The target was the glutaredoxin-like protein DUF836 from Oxalobacteraceae: MTQQGPHPSSHFTLYSRSYCHLCEDMLAALRAFMARSGLPLHVDVVDVDTDPQLTDIFDELVPVLYAGVARLDGAEQSAGAAGEAAEVGPAGQEICHYFLDEAALQRYLAQHHG

The starting design was a 71-residue minibinder: SLLREYQRQLRDIERSIVFNRKVFDRLARLARSGKDPAKYRRQMAIVAAEIEHNFEMRRLFAGFIEAEKAA

The predicted pose of the binder on its target:
Amino acid sequence: MTQQGPHPSSHFTLYSRSYCHLCEDMLAALRAFMARSGLPLHVDVVDVDTDPQLTDIFDELVPVLYAGVARLDGAEQSAGAAGEAAEVGPAGQEICHYFLDEAALQRYLAQHHG
Amino acid sequence: SLLREYQRQLRDIERSIVFNRKVFDRLARLARSGKDPAKYRRQMAIVAAEIEHNFEMRRLFAGFIEAEKAA
């Protein structure tokens, strides 16, 4: 079912790290693509080295772009109140890694934005 | 201090080298999968150039550290 309310297709998470020119290049390419497309961009840039669980997941995979909002250890769920433990990491699908794949991004946006 | 900041930056550069070599190795594995190897080899060349830039920065900061220790 296609949602017409909030557009989660415009929210992305970029898993990144410090001193990473590939990461900077991917973010810049994403911003340029979304601007050319006339679409709003909400991107969370997550430094994988701030969380050992993320480092374990993404050690050699950075930069990687996911659709959606990441689960982070700073969230209430991951803070470990007596409630449900939440896993950190991606909640949506991987779009591309290392370099922006504009075709993959366009396909994703076409599926979620008419 | 300036010396401590240069030492921190050098350690970050060395971490970048380790991670960029891992990226290079993964791209090499992807190139061997037979799916679009020219794309992955071109991406490997970009990462190799990044590693060469890391080596230049490492040499610069090692020199800054030695100059600061000698001052």

The site was mostly loop, formed by target residues R17 to L22, D59 to V62, Y98 and F99, together with D49. The binder's first helix ran from target Y19 past the acidic D59 and E60 to Y98, while its second helix met target H21 and F99. None of these binders was made or assayed, so every structure and binding effect described here is a prediction. Each candidate was built on the best design so far, the template, and compared with it.

The first candidate carried V23I, in the first helix, and the consequence was stronger predicted binding. Valine had rested against target Y98, and isoleucine did the same. Its extra carbon may have filled the space beside the aromatic ring more completely. I23 was carried forward.

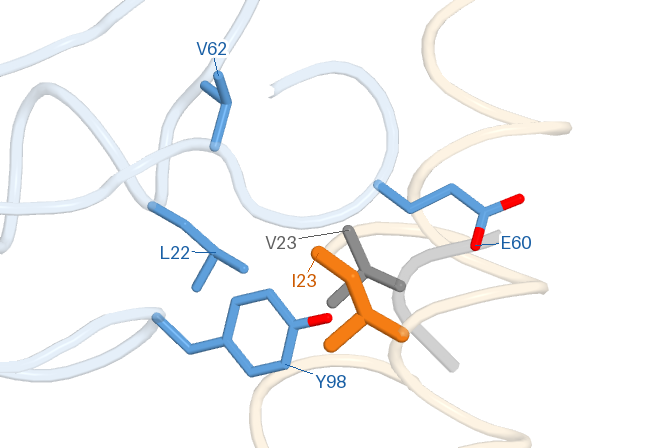
V23I among target L22, E60, V62 and Y98, with the old side chain gray, the new one orange and target residues blue. The close-ups each come from a single predicted structure, whose polar contacts are dashed; the text counts only contacts that most of the models share.

Within the same helix, F19N and K22R together increased the modelled affinity. Phenylalanine had lain against target D59, E60 and V62. Asparagine kept the V62 contact and hydrogen bonded to both target R17 and the V62 backbone. Arginine stayed against target E60, though without the lysine's salt bridge in this model. A small amide plausibly suited this polar patch better than a phenyl ring, but neither mutation was tried alone. Both entered the template.

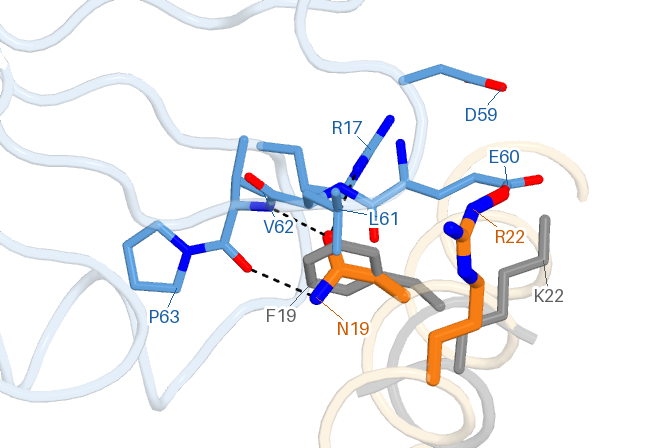
F19N and K22R with target R17 and D59 to P63.

Next came N19D, and the computed outcome was a steep decline in binding. Aspartate lost the hydrogen bonds to target R17 and V62 and put a negative charge near target E60. Since the two side chains are almost the same shape, repulsion and the missing amide donor were the likely causes.

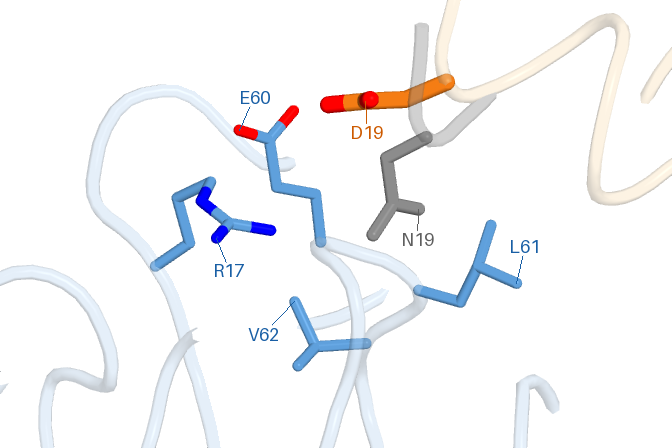
N19D with target R17, E60, L61 and V62.

For D12T with S16D, a turn apart on the first helix, predicted affinity was badly compromised. Threonine still touched target Y19 but no longer S18. Serine had hydrogen bonded to the target Y19 backbone, whereas aspartate only grazed Y19, C20 and H21, and binder N19 lost its bond to target R17. Position 16 may have had little room for a larger, charged group, although the two effects could not be separated.

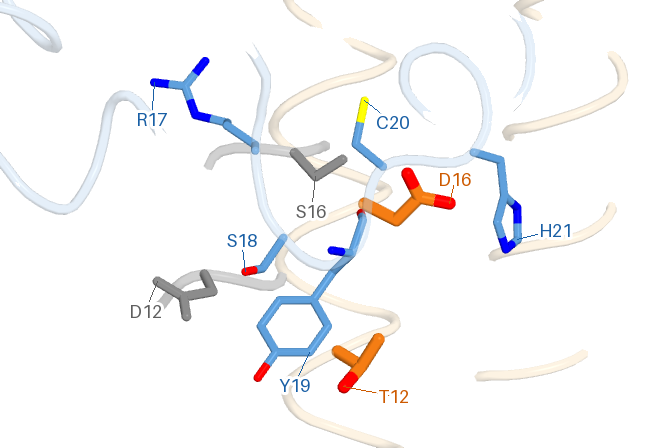
S16D and D12T beside target R17 to H21.

As a result of Q9M and S16Q, also in the first helix, computed affinity fell sharply. Methionine replaced a hydrogen bond to target Y19 with a nonpolar contact. Glutamine at 16 leaned on target Y19 and C20 without the serine's backbone bond. Lost polarity at 9, added bulk at 16 or both could have been responsible.

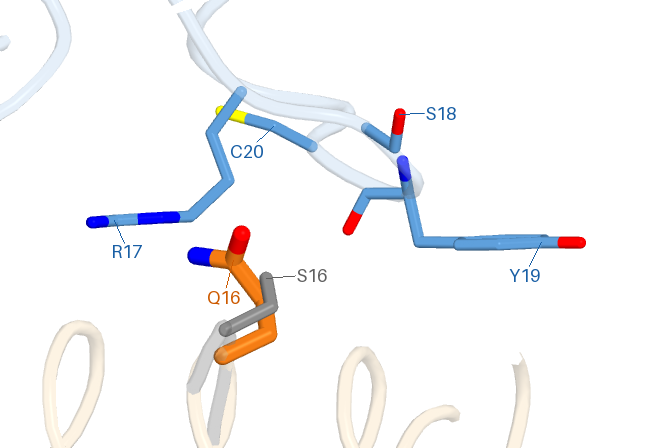
S16Q beside target R17, S18, Y19 and C20.

What D12E and R22P did to predicted binding was weaken it greatly. The old side chains had touched target S18 and Y19 from position 12 and target E60 from position 22. Neither replacement held a lasting contact, and the binder sat differently on the target. Proline lacks a backbone amide hydrogen and may well have distorted the first helix.

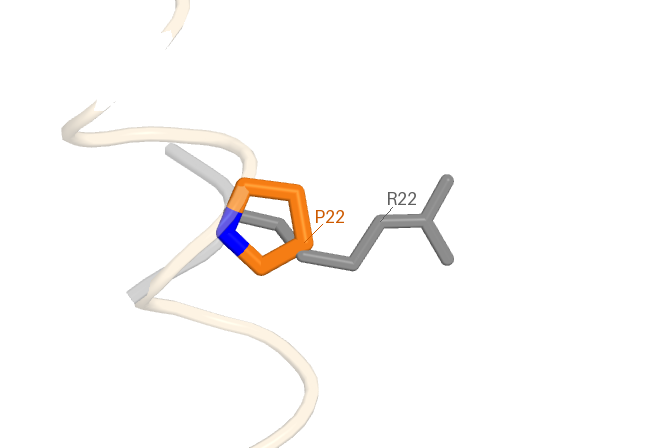
R22P, with the earlier binder superimposed on the candidate.

The consequence of N19H was much weaker modelled binding. Histidine kept the hydrogen bond to the target V62 backbone and touched E60, but lost the bond to target R17. Contacts with target S18, Y19 and L61 also dropped away elsewhere along the helix, suggesting that the ring disturbed its seating.

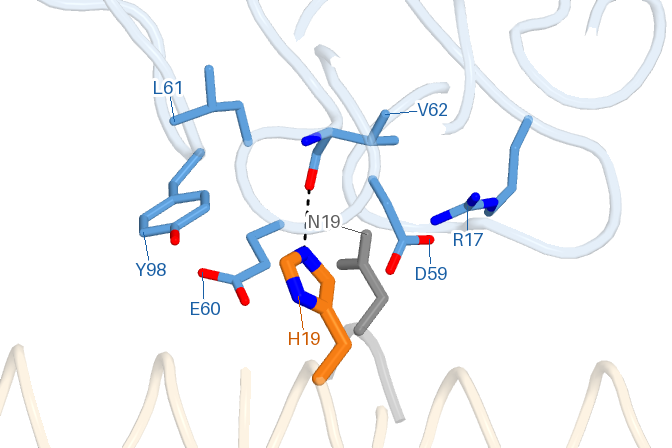
N19H with target R17, D59 to V62 and Y98.

In the binder's second helix, Q43A greatly decreased the expected affinity. Glutamine had lain against target F99, and with alanine the binder could not be placed reliably, leaving no new contacts to read. A methyl group was presumably too short to cover that ring.

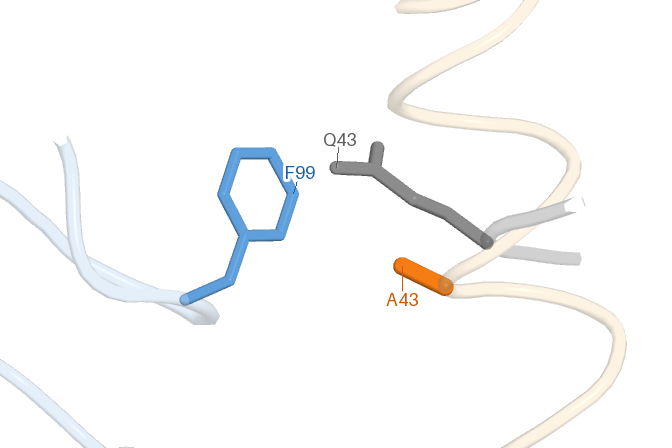
Q43A beside target F99.

Back in the first helix the mutation was N20R, and the predicted outcome was a large decline. Asparagine had only brushed target L22. Arginine settled against it and bonded to the target V62 backbone, while binder N19 lost its bonds to both V62 and R17. The long side chain appeared to gain its contacts at its neighbour's expense.

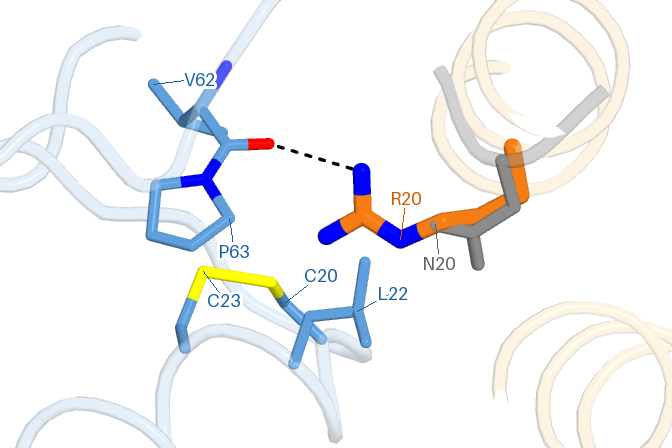
N20R with target C20, L22, C23, V62 and P63.

With Q9H, predicted affinity improved. Glutamine had hydrogen bonded to target Y19, and histidine kept such a bond while also lying against the tyrosine. An imidazole offers both polar atoms and a flat face, which probably suited this partner. H9 joined I23, N19 and R22 in the template.

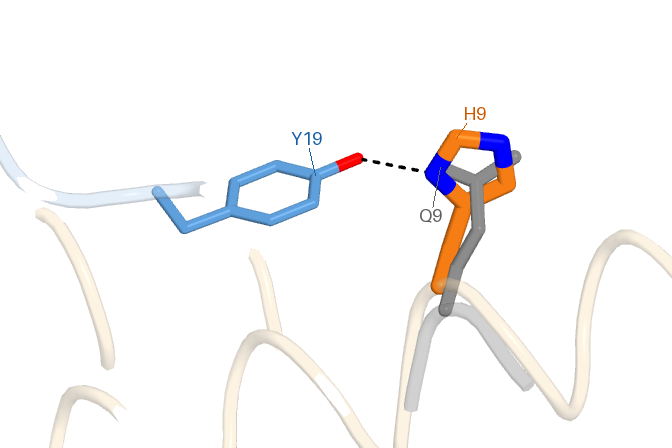
Q9H beside target Y19.

As a result of N19Y and the second-helix mutation E50I, modelled affinity dropped steeply. Tyrosine retained the bond to the target V62 backbone but not the one to R17, much as histidine had. Isoleucine touched target H21 and L22 but could not reproduce the glutamate's hydrogen bond to H21. The added hydrophobic surface apparently did not repay the polar losses.

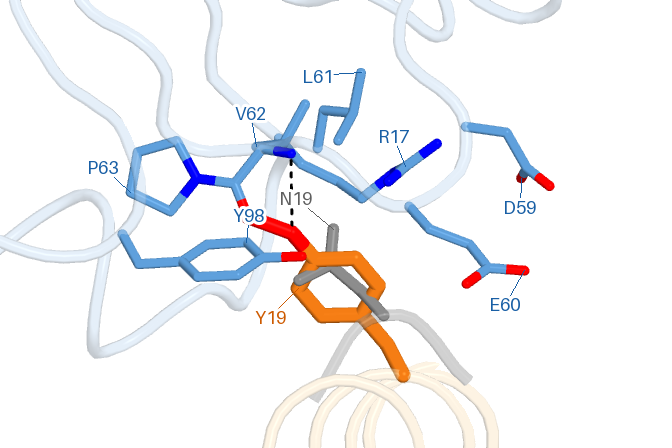
N19Y with target R17, D59 to P63 and Y98.

The effect of N19R with H53F was to weaken predicted binding severely. In the template, N19 bridged target R17 and V62, and H53 in the second helix rested on target H21. The candidate gave no dependable arrangement of the complex. Placing arginine near target R17 was a plausible liability, but there were no contacts to confirm it.

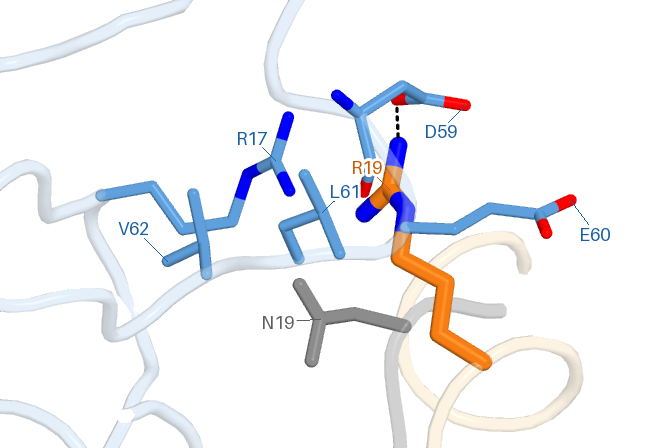
N19R with target R17 and D59 to V62.

R21Y, in the first helix, had the consequence of far weaker computed binding. The arginine had made no persistent contact with the target, yet with tyrosine the binder's placement became uncertain. The contacts did not explain this result.

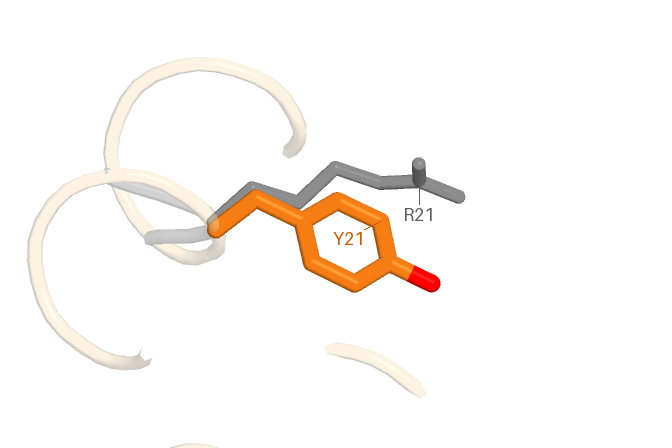
R21Y, with the candidate superimposed on the earlier design.

Within the first helix, D12A and V18T increased the predicted affinity. Aspartate had touched target S18 and Y19 but sat close to the like-charged target D49, and alanine kept the Y19 contact without that charge. Valine had only skimmed target E60, and threonine had no regular partner. Relief of repulsion was an attractive explanation, though not an isolated one, and the gain came despite binder R15 approaching target R17. Both mutations passed into the template.

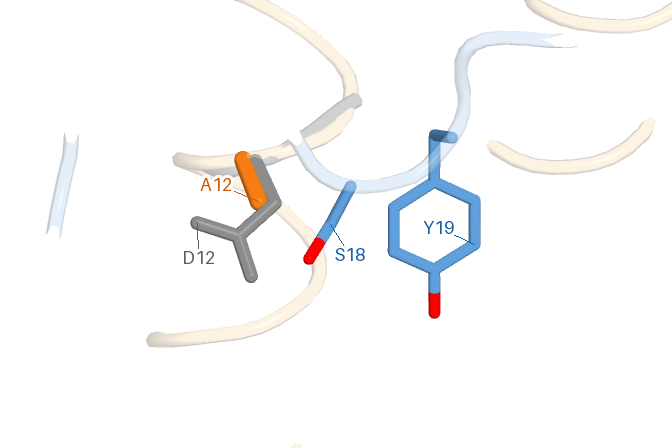
D12A beside target S18 and Y19.

The next mutation was S16A, and the predicted outcome was essentially no change. Alanine stayed against target Y19 without the backbone hydrogen bond, while binder E50 exchanged a bond to target H21 for one to the L22 backbone. The serine's bond therefore seemed dispensable, and small size was probably what mattered here. The template kept S16.

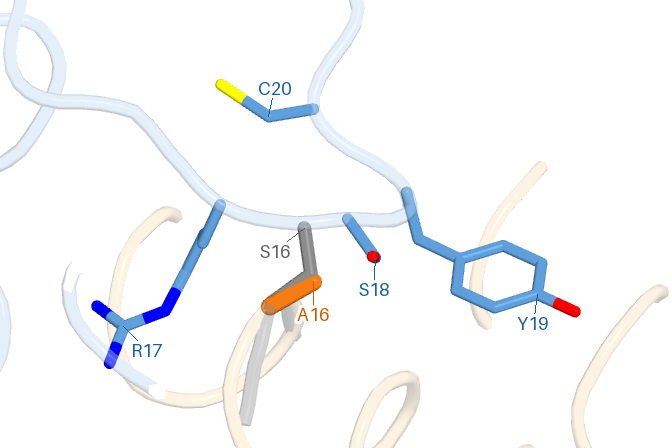
S16A beside target R17, S18, Y19 and C20.

For N19W with Q43F, expected affinity was heavily compromised. The mutations replaced the amide bridging target R17 and V62 and the glutamine against target F99, and no trustworthy binding geometry emerged. Either ring might have been too bulky for its place.

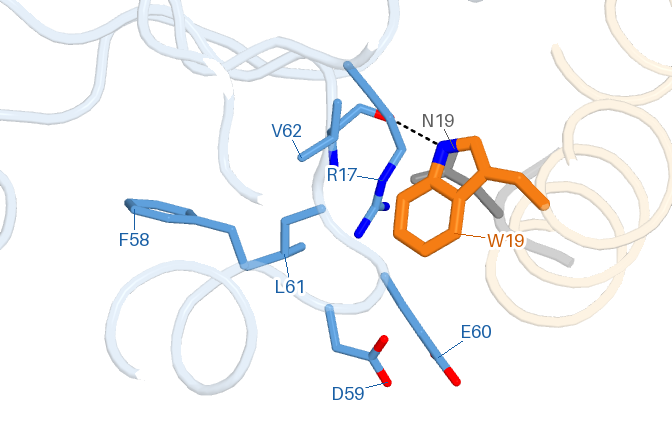
N19W with target R17 and F58 to V62.

As a result of S16T and N19R, computed affinity decreased greatly. Threonine made only glancing contact with target S18 and Y19. Arginine formed a salt bridge with target D59, but gave up the asparagine's hydrogen bonds and pressed against the positive target R17. Binder N54 also lost its bond to the target Y19 backbone. Branching at 16 and repulsion at 19 could each have contributed.

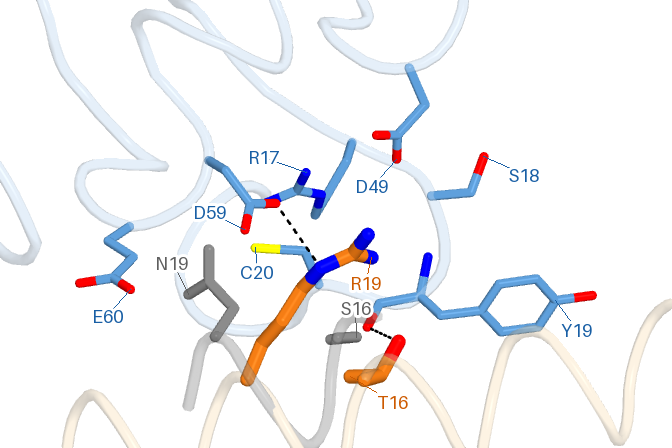
N19R and S16T with target R17 to C20, D49, D59 and E60.

What A12D and I13Y did to modelled binding was weaken it markedly. Both first-helix positions still touched target Y19, but binder S16 no longer lay against that tyrosine, nor binder R15 against target D49. The restored carboxylate may have revived the repulsion, or the larger ring may have crowded the target loop.

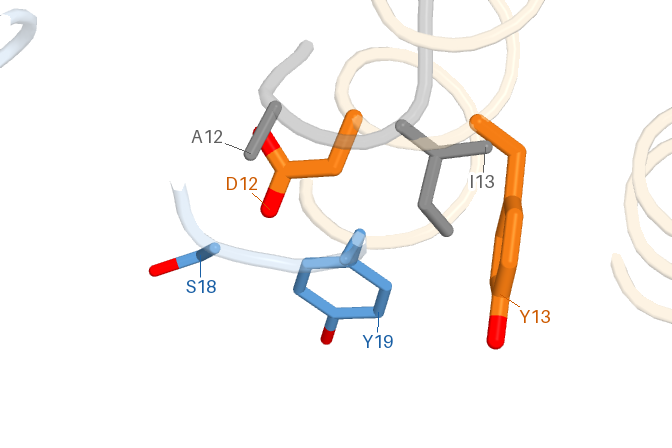
A12D and I13Y beside target S18 and Y19.

The consequence of I13K with Q43W was far weaker predicted binding. Isoleucine had rested on target Y19 and glutamine on target F99, and the candidate could not be positioned with any certainty. A charge beside one aromatic residue or excess bulk beside the other could have accounted for it.

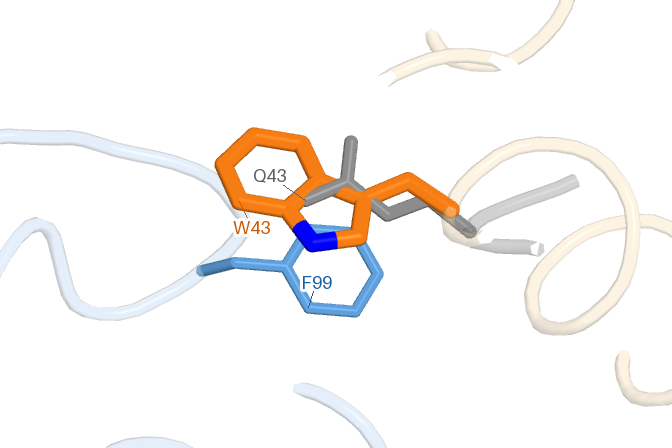
Q43W beside target F99.

The best design overall was thus the template carrying Q9H, D12A, V18T, F19N, K22R and V23I. It was predicted to bind far better than the starting design, with a confidently modelled interface.

Its sequence was: SLLREYQRHLRAIERSITNNRRIFDRLARLARSGKDPAKYRRQMAIVAAEIEHNFEMRRLFAGFIEAEKAA

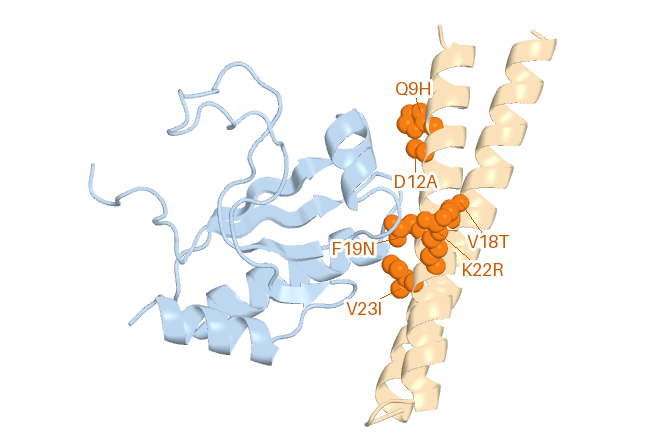
The whole final complex, with the target pale blue, the binder pale orange and side chains that differ from the start as orange spheres.

The predictions favored a binder that surrounded target Y19 closely, using a hydrogen-bonding ring at binder position 9, a small uncharged residue at 12, isoleucine at 13 and serine or alanine at 16, supported by N54 and M57. At binder position 19 they favored asparagine, a compact neutral amide able to link target R17 with the V62 backbone. Every candidate that replaced it fared far worse. Further along, binder I23 and R26 met target Y98, while binder R15 and R22 paired with target D49 and E60. On the second helix, Q43, I46 and V47 covered target F99, and the polar E50 and H53 engaged target H21, though several of these supporting positions were never varied alone or at all.

The predictions disfavored charge or bulk at binder position 19, a long arginine at 20, tyrosine at 21 and trimming 43 to alanine. On the weaker evidence of paired mutations, they also argued against anything larger than serine at 16, an acid at 12, lysine or tyrosine at 13, a large aromatic at 43, hydrophobic replacements at 50 and 53, and proline within the first helix.